Nanobody edits against a Rothia RelE family toxin

The surface covered by this nanobody was mostly helical, with a short stretch of strand and some loops at its edges, and it mixed exposed hydrophobic side chains with charged ones. It belonged to a RelE family toxin from a type II toxin-antitoxin system of Rothia. All structures and binding effects here were computed and would need confirming by experiment.

Target sequence: MKKYRVQLTKQATKDLDKIRRGSKKTFENISVHLLALKKYPTPQTPGNPLKVQELQGRNGFRIRVGQYRILYTVNENKILVEVFRVGPRGDVYKK

Starting nanobody: QVQLQESGGGLVQPGGSLRLSCAASGSTYPPDIMGWYRQDPGKGRELVALISISGAILYAGSVKGRFTISRDNAKNTVYLEMSSLKPEDTAVYYCNAARSDGLINGYEFWGQGTQVTVSS

Predicted complex (target, then binder):
Amino acid sequence: MKKYRVQLTKQATKDLDKIRRGSKKTFENISVHLLALKKYPTPQTPGNPLKVQELQGRNGFRIRVGQYRILYTVNENKILVEVFRVGPRGDVYKK
Amino acid sequence: QVQLQESGGGLVQPGGSLRLSCAASGSTYPPDIMGWYRQDPGKGRELVALISISGAILYAGSVKGRFTISRDNAKNTVYLEMSSLKPEDTAVYYCNAARSDGLINGYEFWGQGTQVTVSS
């Protein structure tokens, strides 16, 4: 089983900082899912404990963590997960 | 640097119970996330359960309802209470620890593993 490196964009880092200031428990819950993401980035991985779905109409995936979403892409050539947004459902789809 | 010491593995009959423990030491700050993975021979490690210092928990679907993860923050120790054990739970169980702020390109730490065998 591949172990992916997980990297955050500048925007996702700002997203997490905001969440951490608002709720340490929410930040830790998201962090638990990010740790699991190193092994389970796609829905096809057997035994995946994460609720991973492909994004519609664009490249990438999302994980549902309560009312929060983690949005990311996977680069199989680099074995890299890049998280580009984290936040409540309404916030992550607005840009 | 975090050092992880597992204990509590062994041989148990189907339907039985075991309690695994893992103590973390060797760091100025305790790990934010601790948990358990398991590995069949010749296969990669699969997640069993993770728990954060504030109590956020993630279970693998295959163990949810049968296994309970908990931690004692004063002792930097994580526990896995395993019940209703099945032969497919047979594996080497590895303790895992990480800091939440270091998860991204950060450091994970692993124990040496403890064998759990579920067999008659």

Numbering runs sequentially along each chain, not by an antibody scheme. At the start, the binder's I33, L50 and L58 lay around target V32 and L35, and its S52 and S54 hydrogen bonded to target E28. In CDR3, binder I104 rested on the target strand, while binder E108 formed salt bridges with target K3 and K38. Each design was made by editing the working design, meaning the best binder so far, and was compared with it.

The first design combined I33Y in CDR1 with G55L in CDR2. I33 had rested against target S31, V32 and L35, while G55 had no lasting contact. When it came to this pair, predicted binding got much worse. Y33 kept the same neighbours and added a hydrogen bond to target S31, and L55 only grazed target K25. The ring may have crowded the helix, or CDR2 may have needed glycine's flexibility. Neither edit was kept.

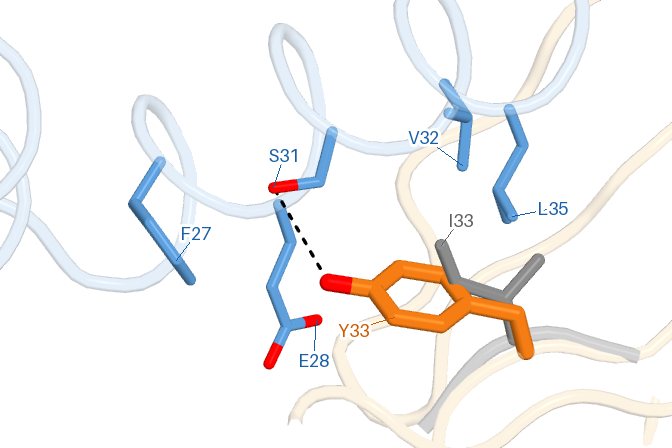
I33Y beside target F27, E28, S31, V32 and L35, with the old side chain gray, the new one orange and target residues blue. Throughout, dashed lines are the polar contacts of just the one model drawn; only those that persist from model to model count as bonds in the text.

N105F replaced a CDR3 asparagine that only brushed target R5 and V6. Given this edit, predicted binding rose. F105 lay against target S31 and made a backbone hydrogen bond with target K38. Binder L103 also shifted, leaving target S31 and L35 for L8, T13 and R20. The hydrophobic residue seemed to reseat the loop, so the benefit probably reached beyond its own contacts. This became the working design.

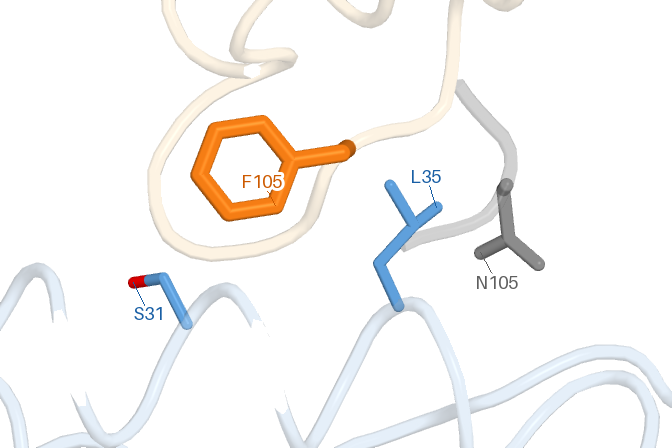
N105F near target S31 and L35, with the old binder laid onto the new pose.

L58F changed a CDR2 leucine that sat against target V32 and H33. Our model estimated that it greatly diminished binding. F58 reached target H33, A36, P49 and L50 but left V32, while binder L47 lost target P49 and binder A98 lost target L35. Fitting the ring in probably disturbed packing elsewhere, and leucine stayed.

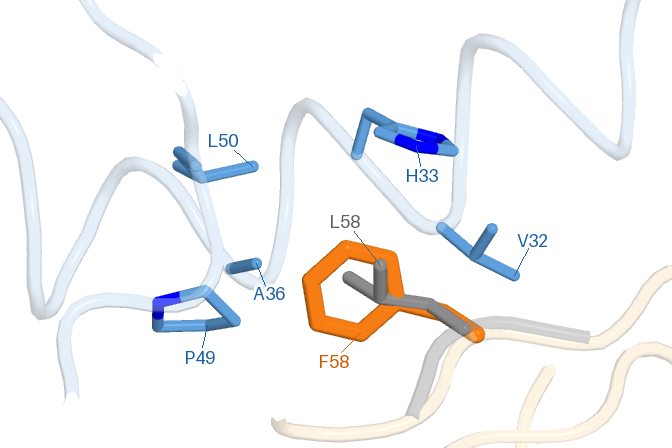
L58F among target V32, H33, A36, P49 and L50.

The next design paired L50F with L58I. Both CDR2 leucines had touched target V32, with L50 also meeting target L35 and L58 target H33. With both edits present, the binder's hold was expected to loosen sharply. The new residues kept those partners, F50 adding target A36 and I58 adding target P49, while binder L103 lost target L8. Side-chain shape may have mattered more here than touching extra residues. The pair was dropped.

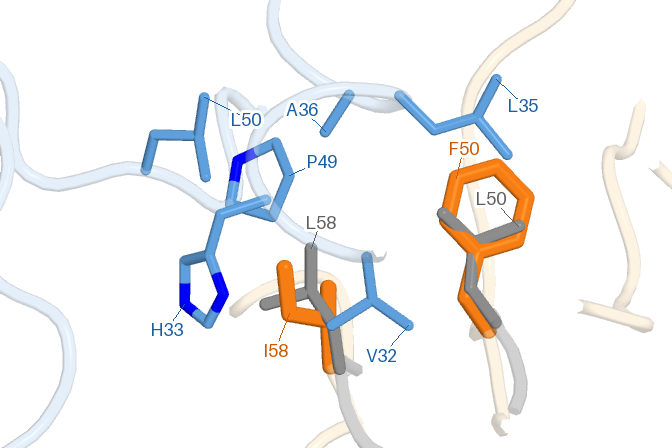
L58I and L50F with target V32, H33, L35, A36, P49 and L50.

R99L came with the reversion F105N, both in CDR3. R99 had no stable partner, whereas F105 contacted target S31 and K38. Modelled engagement of the target by this variant waned. Neither new residue held a contact, binder L103 lost target T13 and R20, and binder E108 lost its salt bridge to target K38. This looked like the earlier loop shift being undone, although R99L could have contributed. The working design stood.

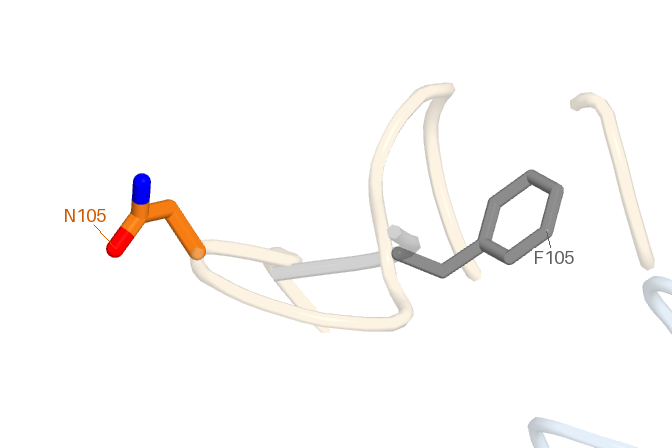
F105N with the old binder laid onto the new pose and no target residue near enough to draw.

L50I and S52D were made together in CDR2. L50 had leaned on target V32 and L35, and S52 had hydrogen bonded to target E28. Per the model, the pair probably impaired recognition severely. The complex could not be placed reliably, so no new contacts could be read. An aspartate facing target E28 would plausibly be repelled, though the branched isoleucine might also have fitted poorly. Both edits were discarded.

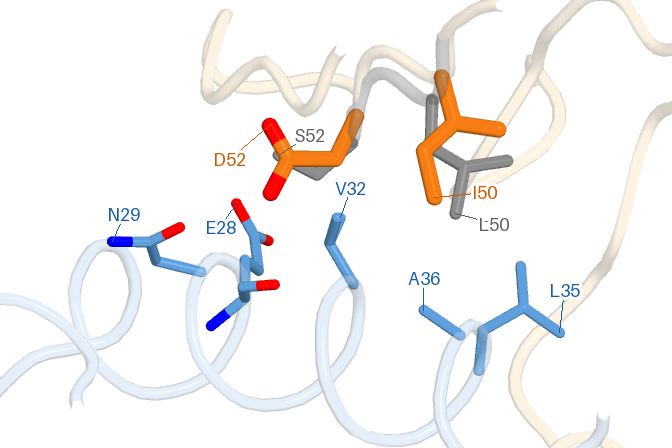
S52D and L50I with target E28, N29, V32, L35 and A36.

S100R and L103Y both changed CDR3. S100 had made no regular contact, and L103 lay among target L8, T13, L16, R20 and F27. When it came to these edits, computed binding got better. Y103 kept all those neighbours and added packing and a hydrogen bond with target D17. R100 lay on target F27 and hydrogen bonded to target S31. Tyrosine plausibly suited a hydrophobic patch with a polar rim, but either edit could have supplied the gain. Both joined N105F in the working design.

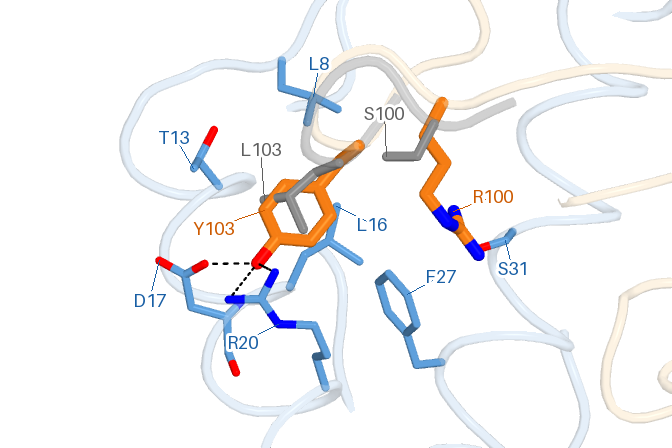
L103Y and S100R with target L8, T13, L16, D17, R20, F27 and S31.

I53T in CDR2 was combined with G106P in CDR3. I53 had only skimmed target E28, and G106 had no persistent contact. Given the two edits, predicted binding rose. T53 still only skimmed target E28, P106 lightly met target K38, and binder S54 and R100 each lost a hydrogen bond, so the contacts did not explain the gain. Proline may have stiffened the loop, or threonine may have suited an exposed site. Both were carried forward.

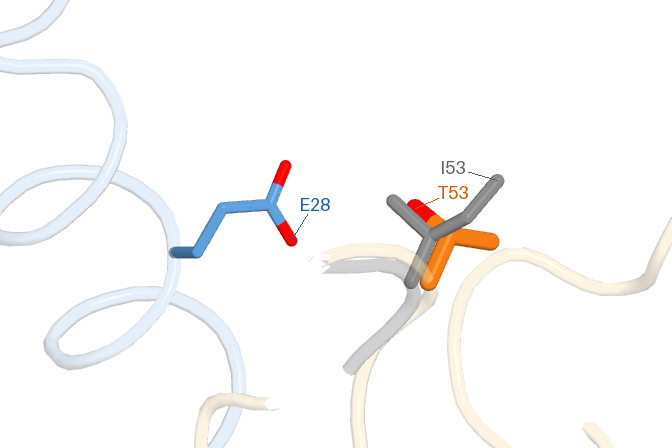
I53T next to target E28.

P106L then replaced that proline at the fringe of target K38. Our model estimated that it did not appreciably change binding. L106 was just as peripheral, although binder T53 and S54 gained hydrogen bonds to target E28. Proline's rigidity therefore seemed dispensable, but with no clear gain the working design kept P106.

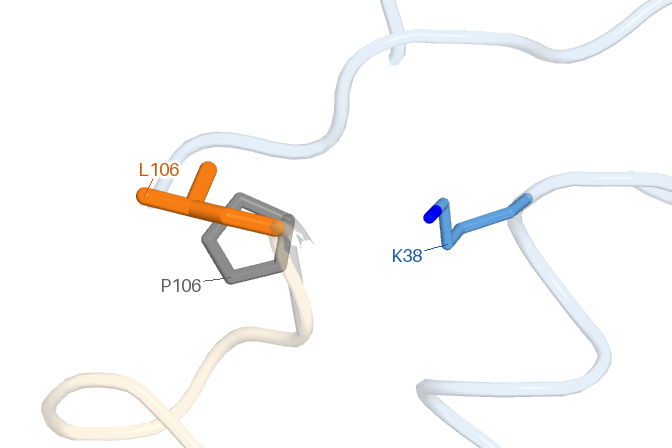
P106L next to target K38.

S52I removed the CDR2 hydroxyl that hydrogen bonded to target E28. With this edit present, the binder's hold was predicted to loosen. I52 pressed against target E28 and V32 without the bond, and binder I33 and S54 lost packing on target S31 and E28, respectively. A small hydrogen bond donor probably suited the glutamate better than a bulky hydrocarbon did. Serine was retained.

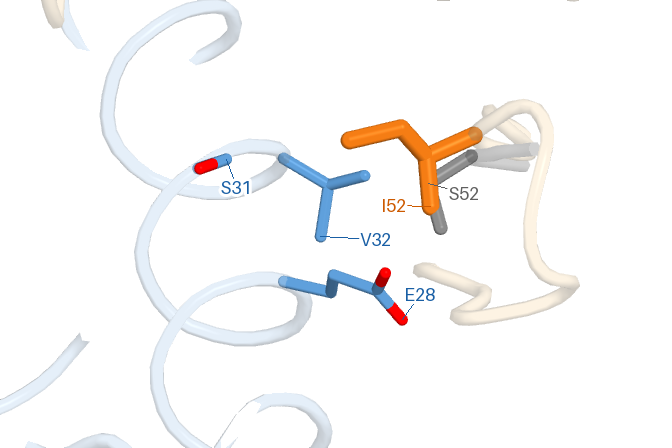
S52I with target E28, S31 and V32.

R99L and F105N were tried again on the updated working design. R99 still lacked a steady partner, and F105 now touched target L35 as well as S31 and K38. Computed engagement by this variant waned. N105 hydrogen bonded to target K38 and the backbone of target V6, but binder A98 lost target L35 and binder Y103 lost target L8. The polar bonds apparently could not replace the hydrophobic packing, though R99L was again not tested alone. The pair was set aside.

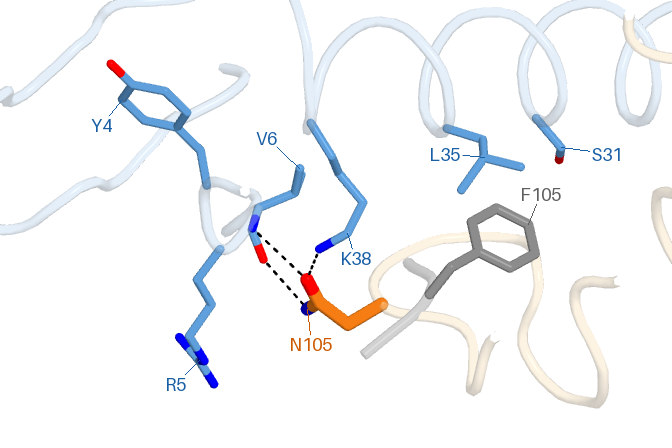
F105N with target Y4, R5, V6, S31, L35 and K38.

I57R put a charge on a CDR2 position that had only glancing contact with target N29. Per the model, it probably left recognition intact. R57 merely brushed target N29 and V32, which suggested that the position lay too far out to matter much. The edit was not adopted.

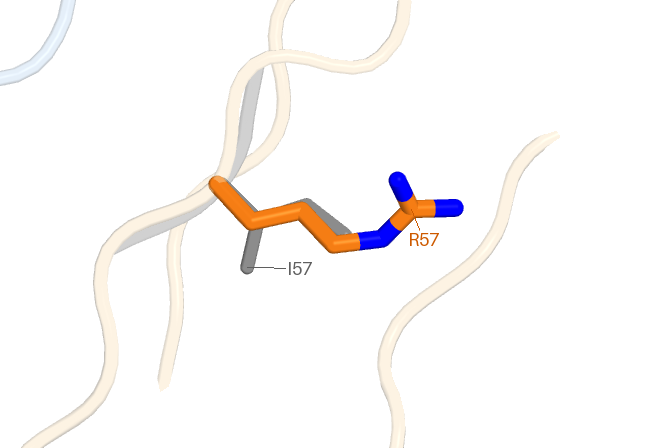
I57R, with no target residue close enough to be drawn.

R100E was paired with F105Y. R100 had rested on target F27 and by now formed a salt bridge with target E28, while F105 contacted target S31, L35 and K38. When it came to this pair, predicted binding stayed about where it was. E100 made no lasting contact, while Y105 kept the phenylalanine's contacts and added a hydrogen bond to target S31. Either the arginine contributed little or the new bonds, including some from CDR2 to target E28, offset its loss. The working design was unchanged.

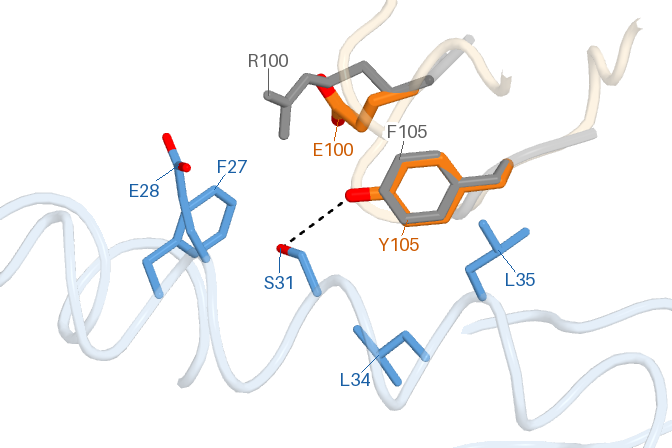
F105Y and R100E with target F27, E28, S31, L34 and L35.

The reversion Y103L came with P106D. Y103 had occupied its hydrophobic patch while hydrogen bonding to target D17 and R20, and P106 had grazed target K38. Given these edits, modelled binding dropped. L103 lost the hydrogen bonds and the packing on target L16 and D17. D106 found no partner, and binder E108 lost its salt bridge to target K38. This fitted a useful role for the tyrosine, although the aspartate may have shared the blame. Neither edit was kept.

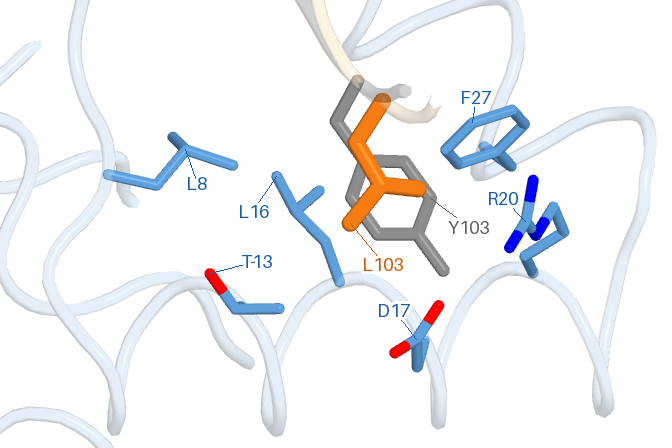
Y103L with target L8, T13, L16, D17, R20 and F27.

L58W enlarged the CDR2 leucine, which at this stage rested on target H33. Our model estimated that it diminished binding. W58 touched target H33 and P49, and the framework contacts shifted, with binder Y37 leaving target M1 and meeting target Y40. The contacts gave no clear cause, but as with phenylalanine, a ring here may have nudged the binder out of its best fit. Leucine remained.

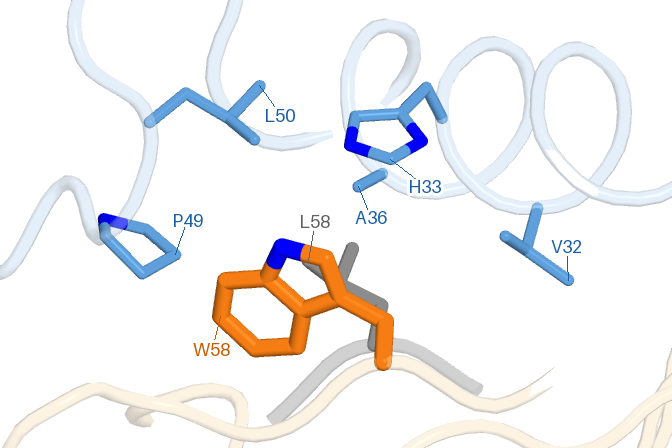
L58W among target V32, H33, A36, P49 and L50.

F105L replaced the CDR3 ring that lay on target S31 and L35. With leucine present, the binder's grip was expected to hold about steady. L105 kept both contacts and the backbone hydrogen bond with target K38. The position thus seemed to need hydrophobic bulk, which asparagine lacked, but not necessarily a ring. The working design kept F105.

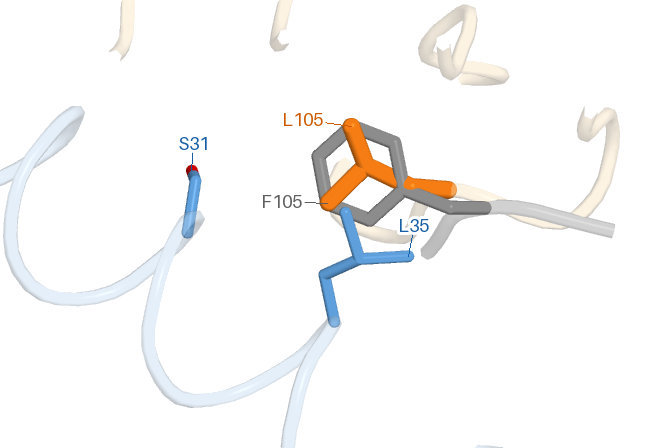
F105L against target S31 and L35.

The best design overall carried I53T, S100R, L103Y, N105F and G106P. It was predicted to bind far better than the starting nanobody, and its interface was modelled with confidence.

Final nanobody: QVQLQESGGGLVQPGGSLRLSCAASGSTYPPDIMGWYRQDPGKGRELVALISTSGAILYAGSVKGRFTISRDNAKNTVYLEMSSLKPEDTAVYYCNAARRDGYIFPYEFWGQGTQVTVSS

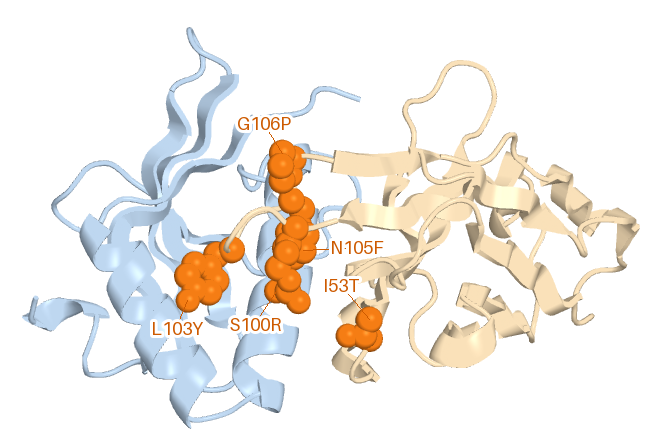
The whole final complex, with the target pale blue, the binder pale orange and side chains that differ from the start as orange spheres.

Taken together, the predictions favored aliphatic side chains over the target helix from S31 to L35, supplied by binder I33, L50 and L58, and a small hydrogen bond donor at binder position 52 facing target E28. In CDR3 they favored hydrophobic bulk at 105, where phenylalanine and leucine served alike and tyrosine was tolerated alongside R100E. They also leaned toward tyrosine at 103, covering target L8, L16 and F27 while bonding to target D17 and R20, although that evidence came only from paired edits. Binder I104 on the target strand, binder E108 among target K3, K38 and K39, and framework Y37 and L47 near target K39 and Y40 also formed part of the interface but were never varied. Binder positions 57 and 106 had some room for change.

The predictions argued against aromatic rings at binder position 58, isoleucine at 52 and asparagine at 105. With less certainty, because the edits came in pairs, they also argued against rings at binder positions 33 and 50 and an acid at 52. Extra contacts alone were a poor guide, and the favored designs left the packing residues of CDR1 and CDR2 as they were while fitting CDR3 more closely to the target.